User: The target is barnase inhibitor: MYQTVNFYDFERAFVTANRADSFSYHGKRALFDYLEELGDSGGADIELDVVAICCDFSEYKSALEAVADYDFTPLQYCDDEETEENALKWLQDQTTALSFDGGVIIQAF
The starting antibody Fv, numbered sequentially along its heavy (HC) and light (LC) chains: VH: QVQLVQSGAEVKKPGASVKVSCKAFGYTGFFYLTHWVRQAPGQGLEWVGWILFFFGKTNYAQKFQGRVTMTRDTSISTAYMELSRLRSDDTAVYYCARSLPTNAYLKIWGQGTMVTVSS VL: DIQMTQSPSSVSASVGDRVTIACRASESISNKLNWYQQRPGKAPQLLIYAASNLQSGVPSRFSGSGSGTDFTLTINSLQPEDFATYYCQQYESLPLTFGGGTKLEIK

Here is the predicted structure of the unmutated complex.
């Protein structure tokens, strides 16, 4: 059976899969909006496969936290906000990076 | 870390079909585009289309619309391209390549599959 | 469809030379242009993405510039392994389109 997934259904799928804490509320909102846009490009609905989503995407409190395991080098003489913005831009050049209030989600790369 | 390995060379007659496979090894991921790009001998690169691997959605270049079908099997991390009603000018190396959905940076390429169409 | 025009179609140069390859889009593609290197008998390899960003593992002698419709790939201090064909590719809109290629030959 095939039907359109709304954000309430999306959130509930994480609860059902025992992964409710894998992403914050705002993180799930950002993911839902992104995946809905991808699915709509060909007219298909989002498939509710929480395991696949958790496999490819991770949430961090900041872009700077997310880049800790990668080859990002902060520029000198930048304040904290500038450094965060530079880290986010660097991530967006490398992968899918979704910024929202309270964090960032990246696609593993 | 991801490697794309394609099926072997094919020799076909005009009017036949060919199906080329592209299997991912390593960190395979789900939310990527698999592109197909071909190159006739001594010629440049030509985009055939993509499949959005997880969702199975496709987009084909208009030139191939109606003759190409792209599919995938997520359980074995494999994408397929089938080209029907082959002509001699379909003779080319067919590459699969992977990108993110939003940027079409073709970072990872298969080794290519030579398809020869001759009488 | 956005047509990509590369020039020159071929170039001969010596080791140590600086080589510049041009790519022009038929309409604005902002910075949505990639460069690939293809050695004989091999699959293409991504060199530069989003006009000016060097892909991981690509030597720093490669650089890209441009935006809108006019783009360049520059190879400083040409090395023997740079003997290949180079392609630009736009991703502003589908279908994805490539330039016709520039074959770099060593004198």
């Amino acid at each position: 059976m095939y039907q359109t997934v709304n954000f309430y259904d999306f959130e509930r799928a994480f609860v059902t899969a025992n992964r409710a804490d894998s992403f914050s509320y705002h993180g799930k909102r950002a993911l839902f909006d992104y995946l809905e846009e991808l699915g709509d490009s060909g007219g298909a609905d989002i498939e509710l496969d929480v395991v696949a989503i958790c496999c490819d995407f991770s949430e961090y409190k900041s872009a700077l936290e997310a880049v800790a395991d990668y080859d990002f080098t902060p520029l000198q003489y930048c304040d904290d906000e500038e450094t965060e913005e530079n880290a986010l831009k660097w991530l967006q050049d490398q992968t899918t990076a979704l910024s929202f209030d309270g964090g960032v989600i990246i696609q593993a790369f | 870390q991801v490697q794309l390995v394609q099926s072997g060379a094919e020799v076909k007659k005009p009017g036949a079909s060919v199906k080329v496979s592209c299997k991912a090894f390593g960190y395979t991921g789900f939310f990527y585009l698999t592109h197909w790009v071909r190159q006739a001998p001594g010629q440049g690169l030509e985009w055939v289309g993509w499949i959005l691997f997880f969702f199975g959605k496709t987009n084909y270049a208009q030139k191939f619309q109606g003759r190409v079908t792209m599919t995938r099997d997520t359980s074995i991390s494999t994408a397929y391209m089938e080209l029907s009603r082959l002509r001699s000018d379909d003779t080319a190396v067919y590459y699969c390549a992977r990108s993110l959905p939003t940027n079409a940076y073709l970072k990872i390429w298969g080794q290519g599959t030579m398809v020869t169409v001759s009488s | 469809d956005i047509q990509m025009t590369q020039s020159p179609s071929s170039v001969s140069a010596s080791v140590g030379d600086r080589v510049t390859i041009a790519c022009r889009a038929s309409e604005s593609i902002s910075n949505k242009l990639n460069w690939y290197q293809q050695r004989p008998g091999k699959a293409p390899q991504l060199l530069i993405y989003a006009a000016s960003n060097l892909q991981s593992g690509v030597p720093s002698r490669f650089s890209g510039s441009g935006s809108g419709t006019d783009f360049t790939l520059t190879i400083n201090s040409l090395q023997p392994e740079d003997f290949a064909t180079y392609y630009c590719q736009q991703y502003e809109s589908l279908p994805l389109t490539f330039g016709g290629g520039t074959k770099l030959e060593i004198k």
All structures and binding outcomes here are computer predictions, not measurements.

Does HC F31W with LC Y49F weaken binding?

Advisor: Yes, predicted binding falls sharply. HC Phe31 nestles against target Leu35, Ala52, Ile53, Asp56 and Phe57, while LC Tyr49 hydrogen-bonds to target Gln94. Tryptophan may crowd that mostly hydrophobic site, and phenylalanine lacks tyrosine's hydroxyl, but this design cannot be placed reliably enough to tell.

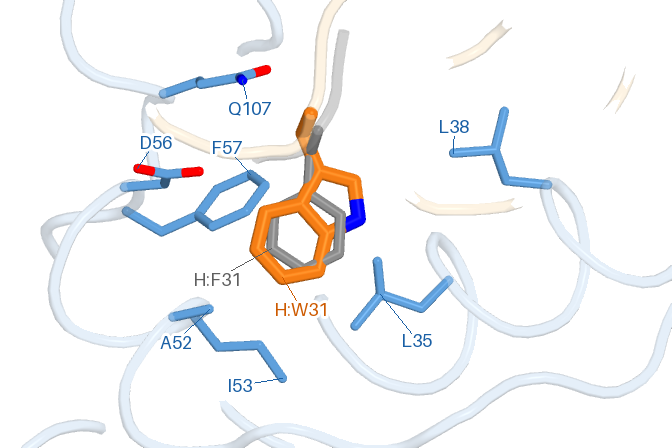
HC F31W, old side chain gray and new orange, with target residues including Leu35, Ile53 and Phe57 in blue. Each close-up shows one of several predicted models, with close polar atoms joined by dashes; the text follows the consensus of the predictions, so the two can differ.

User: Do HC F30N and F55I push affinity up or down?

Advisor: Down, in the prediction. HC Phe30 rests on target Ala52, Cys55 and Asp56, whereas HC Phe55 only grazes target Leu35 and Leu38. Lost aromatic packing is a plausible cause, though the new arrangement is uncertain.

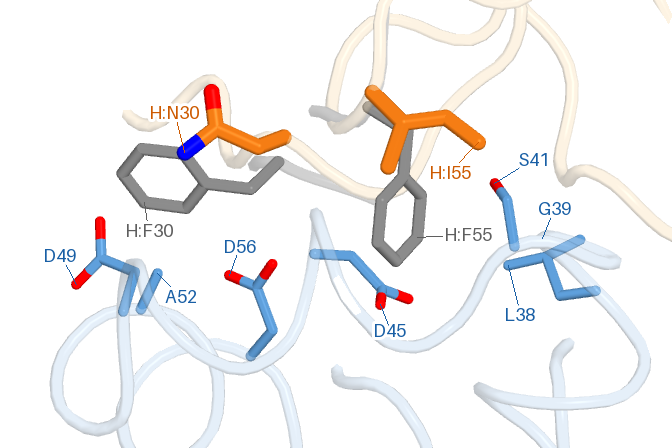
HC F30N and F55I with target Leu38, Ala52 and Asp56.

User: Say whether LC Y49R raises binding.

Advisor: It doesn't; predicted binding is flat. Tyrosine lies against target Asp93 and hydrogen-bonds to Gln94. Arginine instead forms a salt bridge with Asp93 and leans on Gln94, and LC Asn53 gains a hydrogen bond to Asp93. The trade seems even, and the starting design remains the baseline.

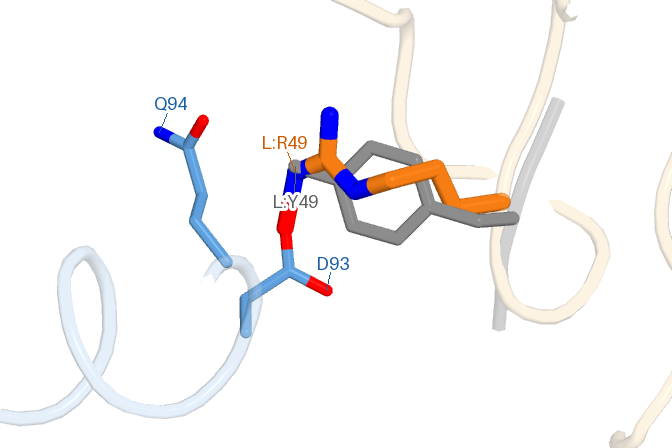
LC Y49R with target Asp93 and Gln94.

User: Does HC K107R weaken binding?

Advisor: No, it strengthens predicted binding and joins the baseline. In CDR-H3, lysine hydrogen-bonds to the backbone of target Gln94. Arginine reaches the backbones of both Asp93 and Gln94, probably because its broad guanidinium group can span neighboring carbonyls.

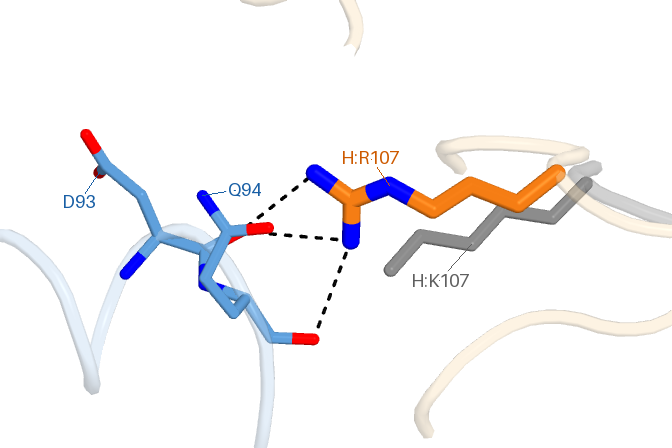
HC K107R with target Asp93 and Gln94.

User: Which way do HC F31L and F54D move affinity?

Advisor: Down, as modelled. HC Leu31 touches target Leu35 and Leu38 but loses phenylalanine's other contacts, including backbone hydrogen bonds to Asp56 and Gln107. HC Phe54 covers target Asp49 and Ala52, while aspartate finds no lasting partner. The binder shifts, and either mutation could be responsible.

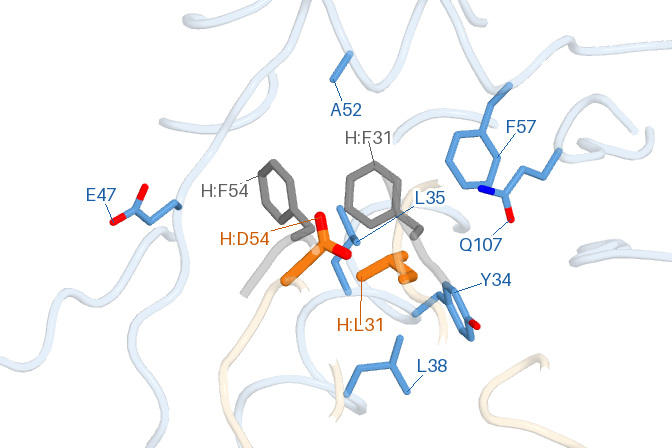
HC F31L and F54D with target Leu35, Leu38 and Ala52.

User: Say whether HC F30L with F54K raises binding.

Advisor: It doesn't; it greatly lowers predicted binding. HC Leu30 keeps the backbone hydrogen bond to target Asp56 but none of the ring's packing. HC Lys54 trades packing for a salt bridge with target Asp49, which apparently cannot make up for both rings.

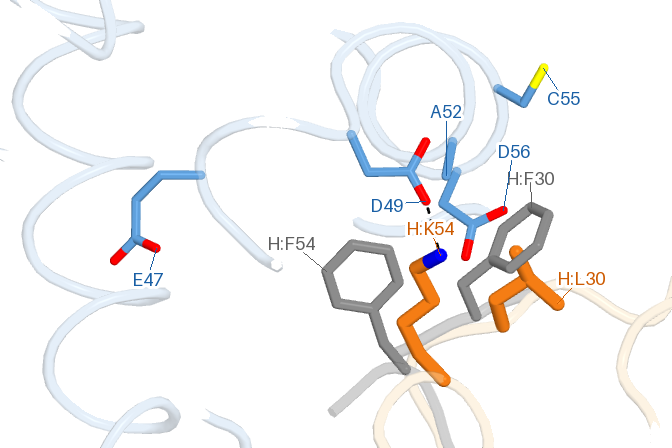
HC F30L and F54K with target Asp49, Ala52 and Asp56.

User: Does HC F31W with P101L weaken binding?

Advisor: Yes, severely, according to the prediction. In the baseline, HC Phe31 occupies its hydrophobic site and HC Pro101 meets target Leu38. No dependable arrangement emerges for this design, so contacts cannot explain the drop. Tryptophan again comes with another mutation, leaving its own effect unknown.

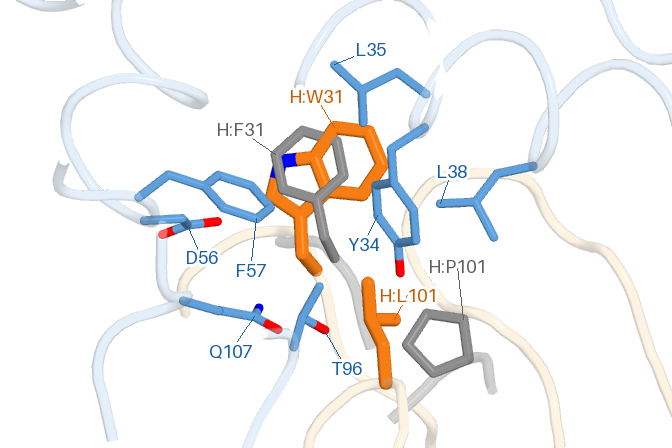
HC F31W and P101L with target Tyr34, Leu38 and Phe57.

User: Do HC F31N and F55N send affinity up or down?

Advisor: Far down, as computed. HC Asn31 gives up phenylalanine's hydrophobic site and hydrogen-bonds to target Tyr34, Thr96 and Gln107. HC Asn55 swaps contact with target Gly39 for a bond to the Leu38 backbone. The binder moves, and HC Phe54 leaves target Asp49 and Ala52. The new polar bonds seem a poor substitute for buried rings.

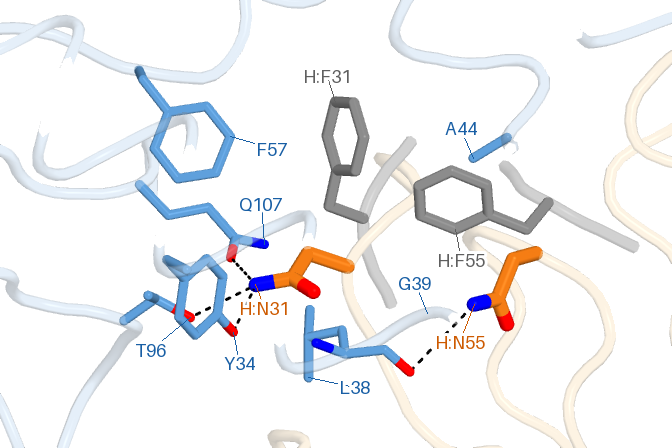
HC F31N and F55N with target Tyr34, Leu38 and Gln107.

User: Say whether HC F30H with F31H improves binding.

Advisor: It doesn't; predicted binding is much weaker. Where both phenylalanines pack broadly, HC His30 only brushes target Asp56, and HC His31 retains just Asp56 and Phe57. Histidine is aromatic but probably too small and polar for this patch.

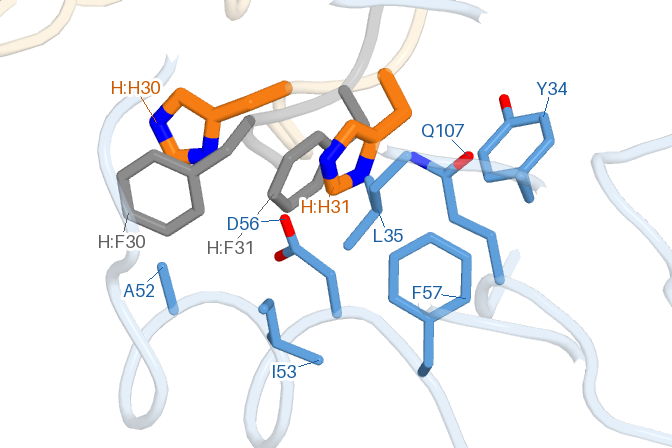
HC F30H and F31H with target Ala52, Asp56 and Phe57.

User: Does HC Y27H with F54Y weaken binding?

Advisor: No, predicted binding strengthens, and both mutations enter the baseline. HC Tyr54 keeps the ring's contacts with target Asp49 and Ala52, adds Ile46, and hydrogen-bonds to the Glu47 and Asp49 backbones. HC His27 loses tyrosine's hold on target Cys55, Asp56 and Ala108. The new hydroxyl reaching the target's loop may explain the gain, though neither mutation is tested alone.

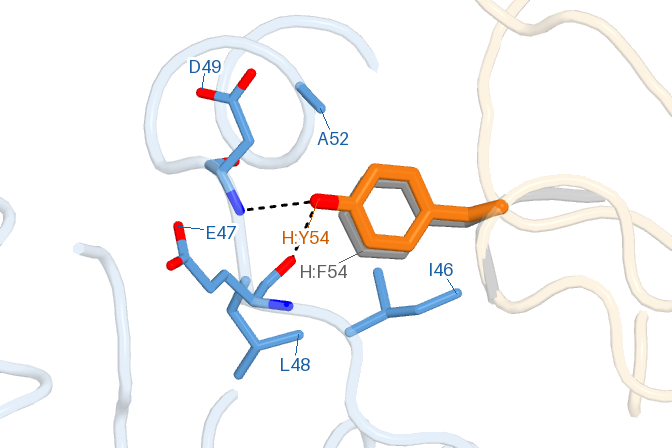
HC F54Y with target Ile46, Glu47 and Asp49.

User: In your view, do HC F30I and F31V push affinity up or down?

Advisor: Down, by prediction. The binder shifts, with HC Ile30 taking over target Ile53 and Phe57, previously partners of HC Phe31, and HC Val31 lying against target Tyr34 and Phe57. HC Tyr54 loses target Ile46. These smaller, branched side chains may be hydrophobic enough but fit less well.

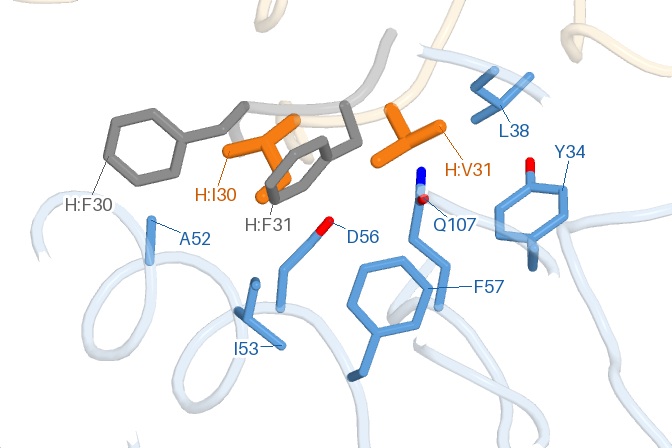
HC F30I and F31V with target Tyr34, Ile53 and Phe57.

User: Say whether HC G29L with L100W raises binding.

Advisor: It does in the prediction, and the baseline takes both. HC Leu29 presses against target Asp56, which glycine hardly reaches. HC Trp100 keeps leucine's contact with target Thr95, adds Gln107 and Phe109, and hydrogen-bonds to the Gln94 backbone. Both plausibly fill unused space, but their contributions cannot be separated.

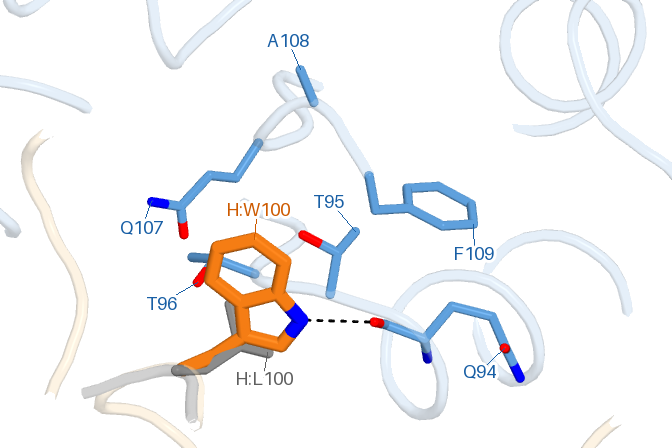
HC L100W with target Gln94, Thr95, Gln107 and Phe109.

User: Does HC F30I with F55Y weaken binding?

Advisor: Yes, the predicted loss is large. HC Ile30 lacks phenylalanine's contact with target Cys55. HC Tyr55 exchanges target Leu48 for Ile46 and bonds to the Leu35 backbone. Hydrogen bonds from HC Lys57 to target Ser41 and HC Arg107 to target Gln94 disappear, suggesting a wider disturbance.

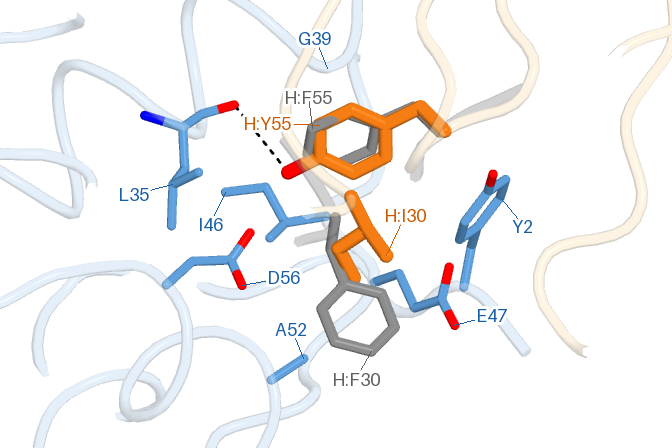
HC F30I and F55Y with target Leu35, Ile46 and Ala52.

User: Does HC F53Y move affinity up or down?

Advisor: Neither, it seems: predicted affinity is about the same, so the baseline stays. Neither ring contacts the target consistently. HC Lys57 loses its bond to target Ser41 at little apparent cost.

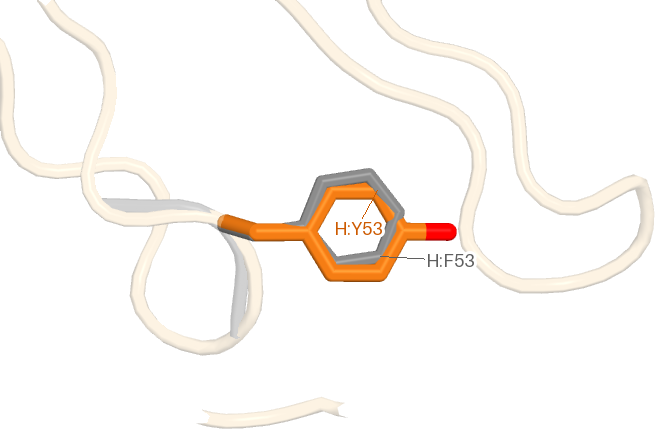
HC F53Y, with no target residue near enough to draw.

User: Say whether HC F30I with Y54N raises binding.

Advisor: It doesn't; computed binding drops steeply. The design removes the ring lying on target Ala52 and Cys55, along with the tyrosine bonded to the target's Glu47 and Asp49 backbones. Asparagine may be too short to replace it, but the new contacts are unresolved.

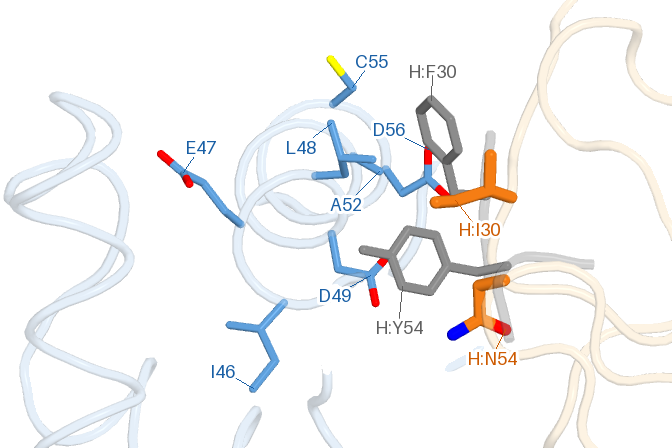
HC F30I and Y54N with target Glu47, Asp49 and Cys55.

User: Does HC Y54E weaken binding?

Advisor: Yes, predicted binding is far weaker. Glutamate loses tyrosine's packing on target Ile46 and Asp49 and its bonds to the loop backbone, and puts a negative charge beside Asp49. Repulsion probably compounds the lost contacts.

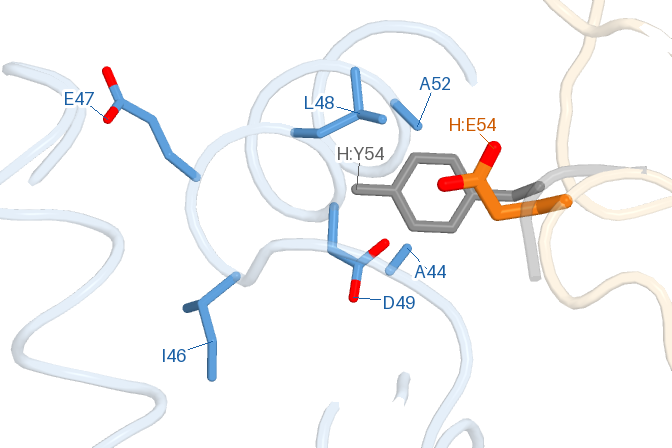
HC Y54E with target Ile46, Glu47 and Asp49.

User: Which design is best overall, and what does this target want?

Advisor: The best carries HC Y27H, G29L, F54Y, L100W and K107R, with a confidently modelled interface and far stronger predicted binding than the start: VH: QVQLVQSGAEVKKPGASVKVSCKAFGHTLFFYLTHWVRQAPGQGLEWVGWILFYFGKTNYAQKFQGRVTMTRDTSISTAYMELSRLRSDDTAVYYCARSWPTNAYLRIWGQGTMVTVSS VL: DIQMTQSPSSVSASVGDRVTIACRASESISNKLNWYQQRPGKAPQLLIYAASNLQSGVPSRFSGSGSGTDFTLTINSLQPEDFATYYCQQYESLPLTFGGGTKLEIK

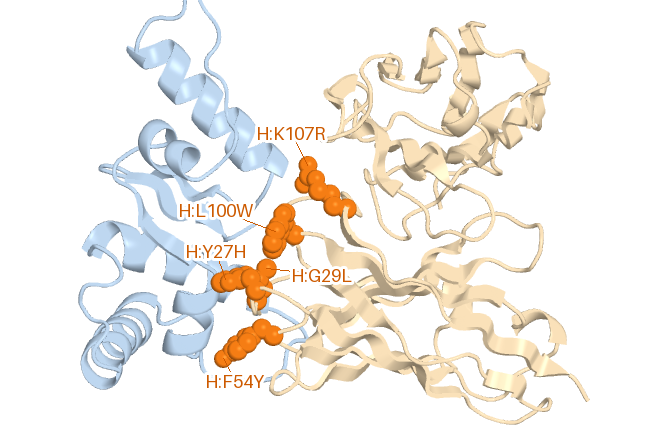
The final complex, target pale blue and binder pale orange, with mutated side chains as orange spheres.

The predictions favor a hydrophobic core of HC Phe30 and Phe31 against the target helix around Ala52 to Asp56, with HC Leu29 alongside and HC Phe55 over target Leu38, Gly39 and Leu48. Around it, they favor large side chains that hydrogen-bond to the target's backbone: HC Tyr54 at Glu47 and Asp49, HC Trp100 at Gln94, and HC Arg107 at Asp93 and Gln94. Only the arginine's benefit is seen in isolation.

They disfavor glutamate at HC 54, near target Asp49, and every paired mutation tried that replaces HC Phe30 or Phe31. New salt bridges or hydrogen bonds bring no predicted gain in designs that give up that aromatic core.